Reading the interface between a nanobody and a carboxypeptidase family protein

An arginine, long and positively charged, follows a tyrosine and a phenylalanine on one strand of our target, a carboxypeptidase family protein from Actinomycetes. We compare a series of nanobody variants against this site. All structures and binding outcomes here are computed predictions, and none is a laboratory measurement.

Target sequence: MLGIVRRSALAGALAMSLAVATVGFAPPSAAATPPYGLLKLVFRCAHVGSVSVKVVGPGVAASARDDNGTHYFRGRPGAYRVKRLANGRIAPRSRLIQIPKFSTRTVNVCSLKWPGRP

Starting nanobody: EVQLVESGGGLVQAGGSLRLSCAASGFTFSILYTDWYRQAPGKQRVVVASISSGGFTQYSNSVKGRFTISRDNAKNTVYLQMNSLKPEDTAVYYCAALTLDSGDRPIEYWGQGTQVTVSS

Here is the predicted structure of the unmutated complex.
């Protein structure tokens, strides 16, 4: 992708020109956004109730608890450990997920096909 | 139309305080993170504070303890309270919002920036 495409209604062109790269995506090209990865946790857990998850990754140490919803965690690109805790109706599981820069990876928390060990 | 509008910048003496606002409108997807960046003359734009949709905050070491990011969901506005300002904090401050599109691709939106000048 040539620089960073910006969608600010008022500032869309503002920072664009620092890039020597081709056309005026000033992303700020020279002012590059630091790389990030985004982990998306989807809780579709009606069959088992509320479930807790712990997440550890580069720049992230957090948890979420839900029975129906979606939670997002942004950190640096790299390996994220996602640990689903037991709640008496679903088995605990732990999993490593690689999240490349500027990408999103999704975990369906209450899926019975979740690989990994308790 | 999607907009982020910064306000609250200005000239202030060292040791003083300012509160910046970033008002968001027109978003059809949830904002997952709002960040404050700053860019001093001749330097690269750097992040100084972030707040997630869940309220998790992070700060750069240079502002930790002096700046506080917060959100008012009713007003769809994120604030940066800047205390104990130093001349080194002089910069254009930008807010940026991270969303996902319908294909889960991250999209960033940026405001136009607001100037903060800290005089010694």
């Amino acid at each position: 992708m040539l620089g960073i495409v910006r969608r600010s209604a008022l500032a869309g062109a503002l920072a664009m020109s620092l890039a020597v790269a081709t056309v005026g995506f000033a992303p700020p090209s020279a002012a590059a956004t630091p790389p990030y990865g985004l982990l998306k946790l989807v809780f579709r857990c009606a069959h088992v109730g509320s479930v807790s998850v712990k997440v550890v990754g580069p720049g992230v140490a957090a948890s979420a608890r839900d029975d129906n919803g979606t939670h997002y965690f942004r950190g640096r690109p790299g390996a994220y450990r996602v640990k689903r805790l037991a709640n008496g109706r679903i088995a605990p599981r732990s999993r490593l997920i690689q999240i490349p820069k500027f990408s999103t990876r999704t975990v369906n928390v209450c899926s019975l096909k979740w690989p990994g060990r308790p | 139309e999607v907009q982020l509008v910064e306000s609250g910048g200005g000239l202030v003496q060292a040791g003083g305080s300012l509160r910046l606002s970033c008002a968001a409108s027109g978003f059809t997807f949830s904002i997952l993170y709002t960040d404050w960046y700053r860019q001093a003359p001749g330097k690269q734009r750097v992040v100084v504070a972030s707040i997630s949709s869940g309220g998790f905050t992070q700060y750069s070491n240079s502002v930790k303890g002096r700046f506080t990011i917060s959100r008012d969901n009713a007003k769809n506005t994120v604030y940066l309270q800047m205390n104990s300002l130093k001349p080194e904090d002089t910069a254009v401050y930008y807010c940026a919002a991270l969303t996902l599109d319908s294909g889960d691709r991250p999209i960033e939106y940026w405001g136009q920036g607001t100037q903060v000048t800290v005089s010694s």

Numbering runs sequentially along each chain, with no antibody scheme. Each trial mutates the baseline, the best binder so far, and is compared with it.

Q: What happens when two CDR1 residues shrink, with L32->V and Y33->V?

A: The variant scores far below the baseline. There, L32 rests on target Y72, while Y33 lies against target F73 and R74 and hydrogen-bonds to the arginine's backbone. Valines may be too short for these jobs, but the variant cannot be placed reliably on the target.

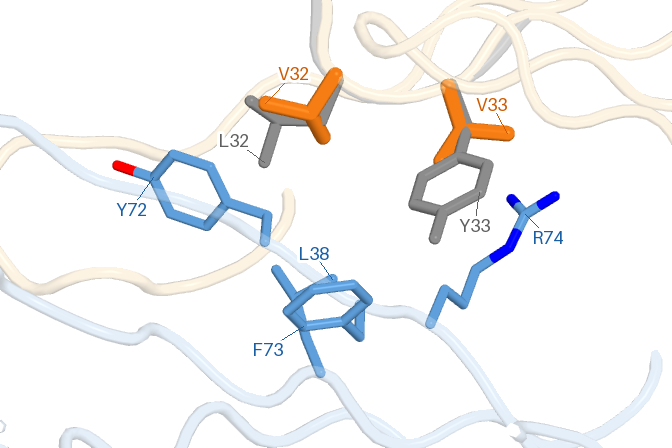
Y33->V and L32->V, with old side chains in gray, new ones in orange, and target L38, Y72, F73 and R74 in blue. These views use one predicted model apiece and draw its polar contacts as dashes; the text follows the consensus of the predictions, so the two can differ.

Q: How about L32->D with D104->G in CDR3?

A: Predicted binding is much weaker, with no trustworthy pose. One mutation puts a charge where leucine meets target Y72. The other removes a salt bridge to target K40. Either could be responsible.

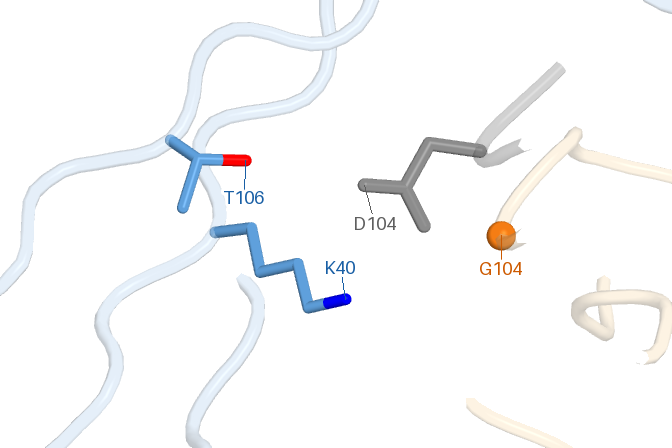
D104->G, with target K40 and T106.

Q: What do you expect from Y33->R and Y109->V?

A: This scores far lower, and its placement is uncertain. Binder Y109 has no stable contact to lose, so suspicion falls on position 33, where a positive charge would face target R74.

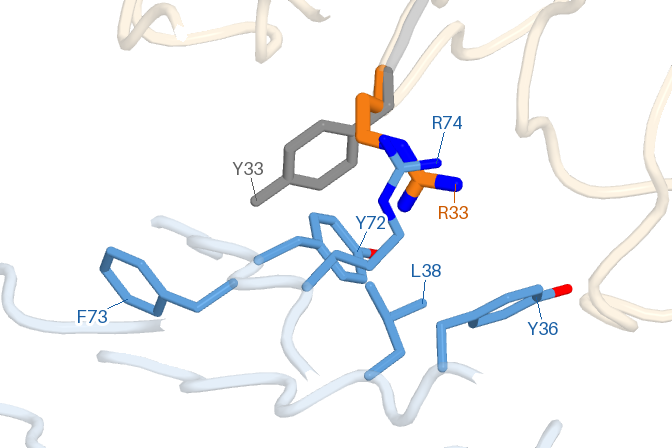
Y33->R, with target Y72, F73 and R74.

Q: Suppose D104->G is paired with E108->F?

A: The variant is predicted to bind much more tightly and becomes the baseline. Binder E108 only grazes target T33 and Y36, whereas F108, in a different pose, lies against target T33 and P34. An aromatic ring plausibly suits this uncharged, proline-containing loop better than a carboxylate. G104 gives up the salt bridge and has no lasting contact, but its flexibility could help, so the credit belongs to the pair.

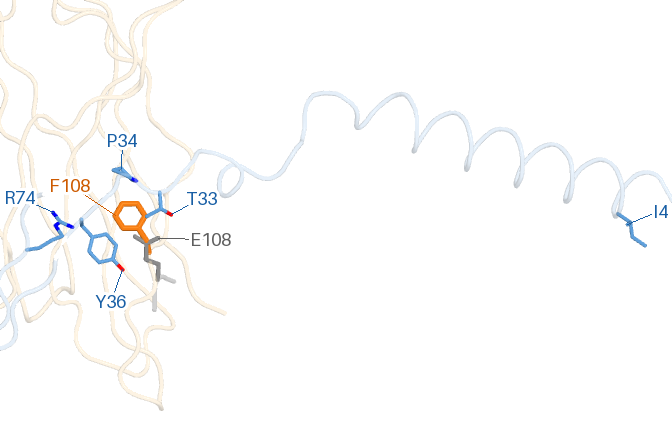
E108->F, with target T33, P34 and Y36.

Q: What follows from F56->S in CDR2 and L98->T in CDR3?

A: The pair scores above the baseline, and both mutations are carried forward. Position 56 lets go of target A61 and A62. L98 touches target Y36 and R74, while T98 both packs against R74 and hydrogen-bonds to it, perhaps a better match for arginine's polar tip. As the pose shifts, binder G104 gains a backbone hydrogen bond to target T104, and binder P106 trades target Y36 for F102 and S103. Binder S50 and Q58 lose hydrogen bonds, so the gain has no single clear source.

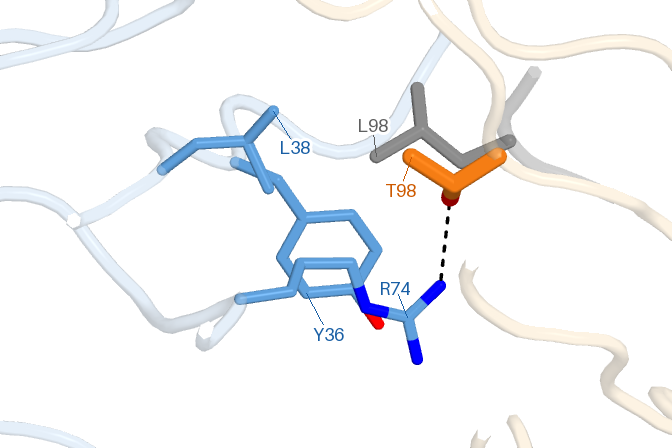
L98->T, with target Y36, L38 and R74.

Q: Where do L32->V and G104->D leave us?

A: Far below the baseline. V32 still touches target L38 and Y72, and D104 restores the salt bridge to target K40. However, the pose shifts: binder Y33 and L100 gain packing, while T98, P106 and F108 lose theirs against target R74, L38 and Y36, respectively. Those losses may outweigh the salt bridge.

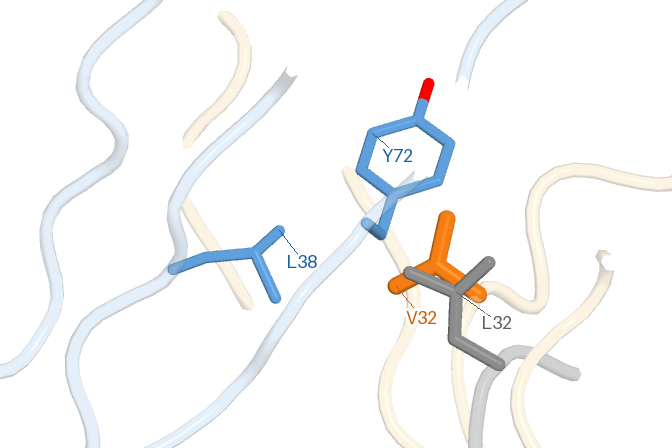
L32->V, with target L38 and Y72.

Q: How does Y33->I fare alongside F108->Q?

A: It is predicted to bind far more weakly. In a changed pose, I33 contacts target Y72, F73 and R74 but lacks tyrosine's hydrogen bond. Q108 makes a backbone hydrogen bond to target T33, replacing the ring's packing across target T33, P34 and Y36. Losing either aromatic could be costly.

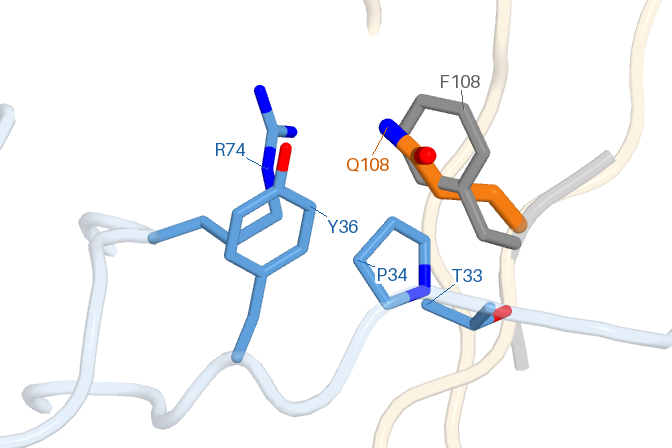
F108->Q, with target T33, P34 and Y36.

Q: And Y33->L with S102->R?

A: This scores far lower. The binder sits differently, with L33 touching target Y72 and R74 but missing F73 and the backbone hydrogen bond. Binder position 102 has no consistent contact before or after, making the lost tyrosine the likelier cause.

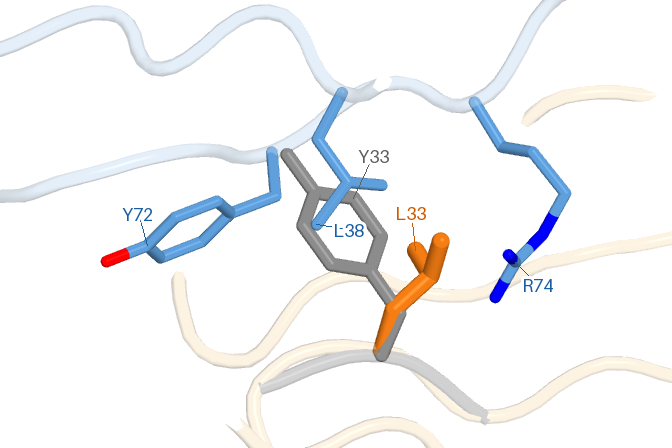
Y33->L, with target L38, Y72 and R74.

Q: What about two conservative mutations, L32->I and Y109->F?

A: Predicted binding is much weaker. The pose shifts, although I32 keeps leucine's partners, target L38 and Y72. F109 loses the contact that Y109 now makes with target V5. Isoleucine's branching near the backbone may fit poorly, but the contacts hardly explain so large a drop.

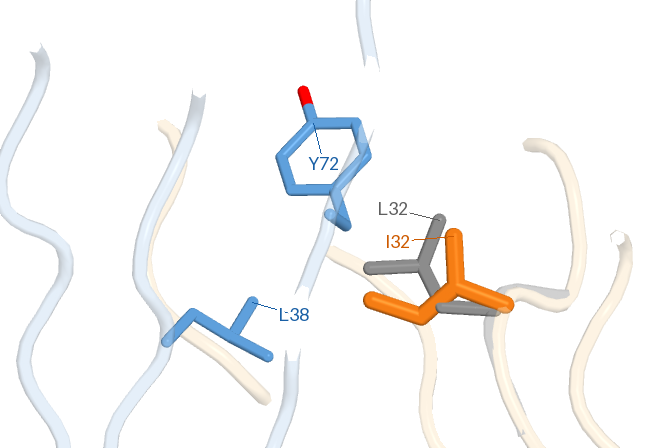
L32->I, with target L38 and Y72.

Q: What comes of S50->T and Y109->E?

A: The variant scores about level with the baseline, which stays. Position 50 only brushes target R74 either way, and E109 loses target V5. That contact therefore looks dispensable, which points toward L32->I as the problem in the previous trial.

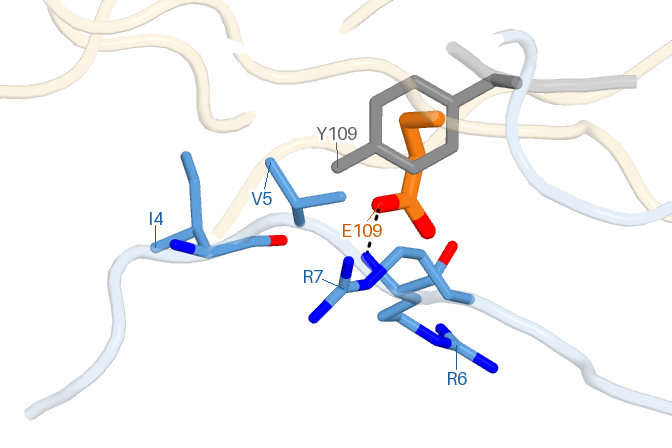
Y109->E, with target I4, V5, R6 and R7.

Q: What if Y109->E comes with R105->Y instead?

A: The design scores far below the baseline and has no dependable pose. Since Y109->E is tolerated beside S50->T, R105->Y is the likely cause. Binder R105 only skims target F102 and T104, so its contacts do not tell us why.

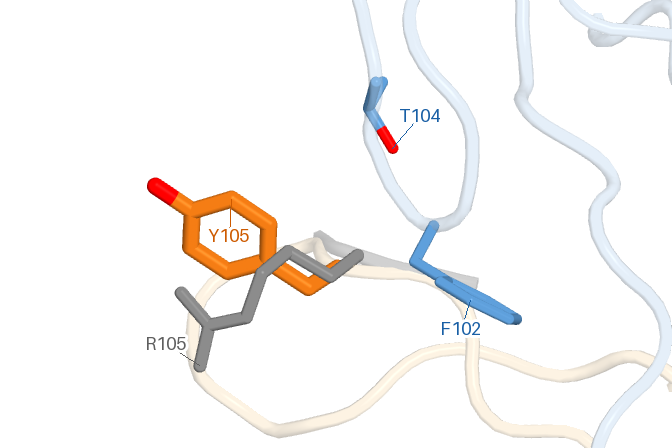
R105->Y, with target F102 and T104.

Q: How do two acids perform, Y33->E and T98->D?

A: They give much weaker predicted binding. Both positions contact target R74 in the baseline, so negative charges might seem attractive, yet no convincing pose emerges. Charge apparently cannot replace the packing and hydrogen bonds of tyrosine and threonine.

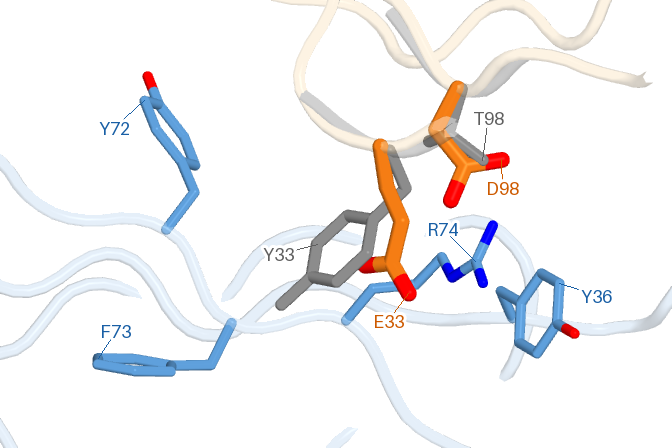
Y33->E and T98->D, with target Y36, Y72, F73 and R74.

Q: What is your guess for Y33->L with L100->V?

A: It scores far lower. L33 retains only packing against target R74, and the shorter V100 loses target Y72. The shifted binder also loses packing from L32 and T98. New contacts, from S56 to target H71 and F108 to target R74, seem not to compensate.

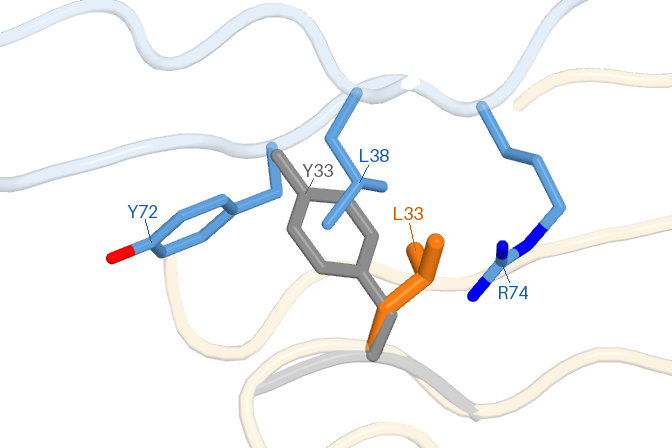
Y33->L, with target L38, Y72 and R74.

Q: Where do R105->L and F108->Q land?

A: Far below the baseline. The pose changes, L105 merely grazes target F102, and Q108 keeps target P34 while losing T33 and Y36. A flexible amide probably covers that loop less well than a ring, though losing binder R105 may also matter.

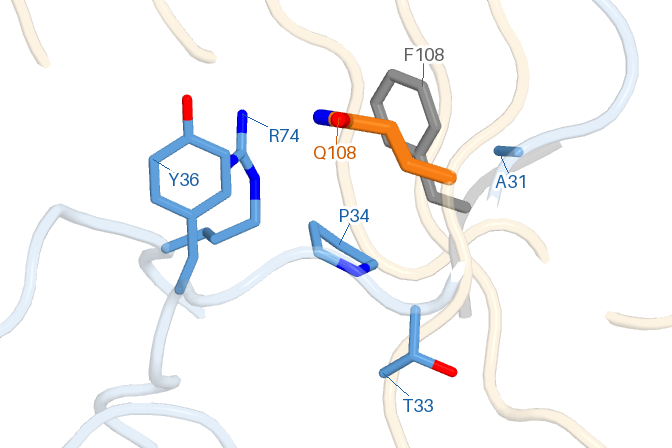
F108->Q, with target A31, T33, P34 and Y36.

Q: What do S50->D and I107->T do?

A: Predicted binding is essentially unchanged, and neither mutation is kept. D50 turns a glancing contact with target R74 into a salt bridge, while binder position 107 remains without a regular partner. Binder D35 already pairs with that arginine, so a second acid may add little.

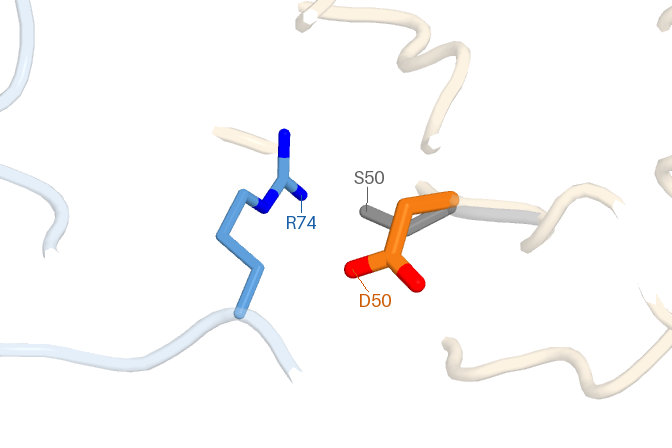
S50->D, with target R74.

Q: How about Y33->E together with R105->G?

A: The variant scores far lower and cannot be positioned with confidence. Glutamate removes the ring lying against target F73 and R74, and glycine may loosen CDR3. We cannot separate the two effects.

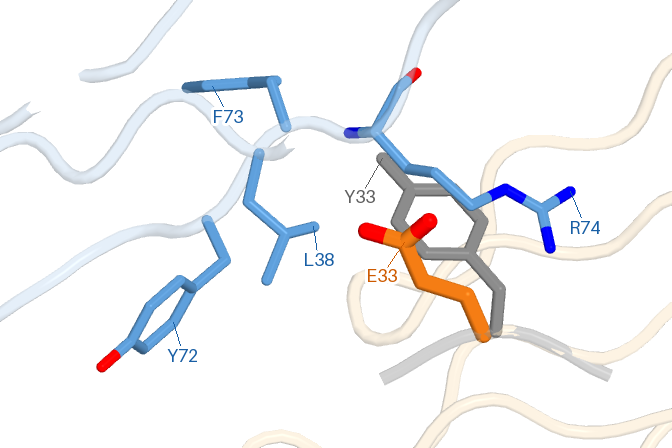
Y33->E, with target Y72, F73 and R74.

Q: What happens with larger side chains, Y33->W and T98->Q?

A: The variant is predicted to bind more weakly, though the drop is smaller than in the other trials at position 33. W33 spreads over target L38, Y72, F73 and R74 without the backbone hydrogen bond. Q98 hydrogen-bonds to target R74 but no longer packs there, and binder L32 loses target L38. An aromatic ring may preserve part of tyrosine's role.

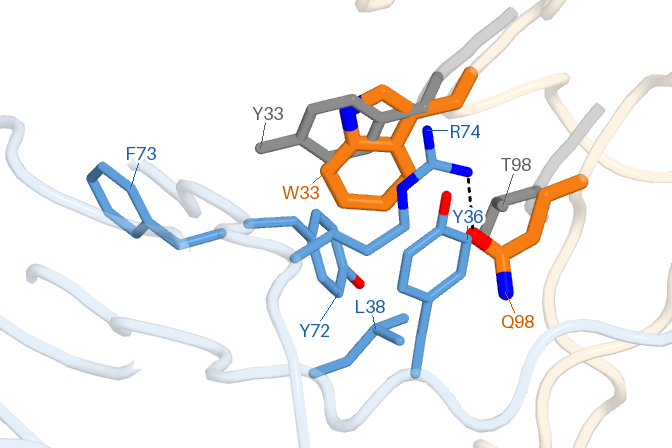
Y33->W and T98->Q, with target L38, Y72, F73 and R74.

Q: And at the same positions, Y33->Q and T98->D?

A: This scores far below the baseline, with no reliable pose. It resembles the earlier pair of acids, suggesting that negative charge at position 33 is not the whole problem. The missing ring, D98 or both could be to blame.

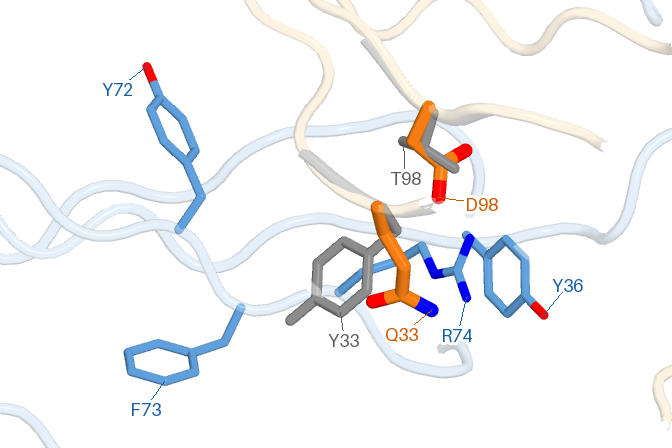
Y33->Q and T98->D, with target Y36, Y72, F73 and R74.

Q: What do you make of D35->Y and Q58->D?

A: Predicted binding is far weaker, and the pose is unresolved. Binder Q58 scarcely reaches target G59, whereas D35 forms a salt bridge with target R74. Replacing that small acid with a bulky ring is the more plausible cause.

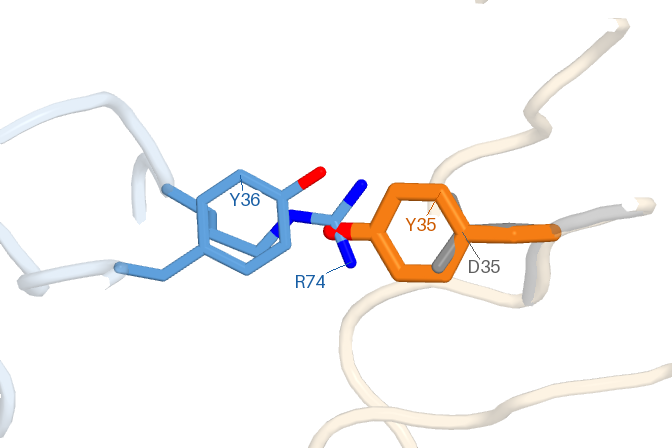
D35->Y, with target Y36 and R74.

The best design of the series carries F56->S, L98->T, D104->G and E108->F, and is predicted to bind far more tightly than the start.

Final nanobody: EVQLVESGGGLVQAGGSLRLSCAASGFTFSILYTDWYRQAPGKQRVVVASISSGGSTQYSNSVKGRFTISRDNAKNTVYLQMNSLKPEDTAVYYCAATTLDSGGRPIFYWGQGTQVTVSS

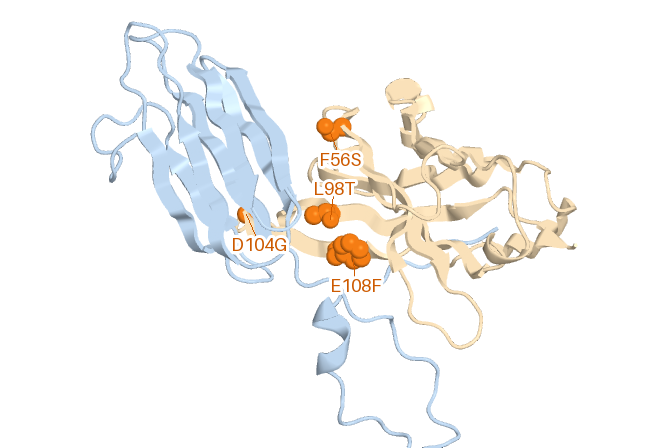
The whole final complex, with the target in pale blue, the binder in pale orange and side chains that differ from the start as orange spheres.

So what does this target want? The predictions favor a binder that surrounds target R74 with complementary side chains: tyrosine at 33 for packing and a hydrogen bond to the backbone, aspartate at 35 for a salt bridge, and a small polar threonine at 98. Nearby, they favor leucines at 32 and 100 against target Y72, and phenylalanine at 108 across target T33, P34 and Y36. Binder G104 and P106 meet the target's stretch from F102 to T104. Because the mutations come in pairs, these individual preferences are inferences.

The predictions disfavor replacing binder Y33, putting valine, isoleucine or aspartate at 32, or making 108 polar. They also suggest keeping binder R105 despite its faint contacts, while positions 50, 107 and 109 look more tolerant. Added salt bridges bring no predicted gain in these trials, so preserving the close fit around the target's arginine and its aromatic neighbours comes first.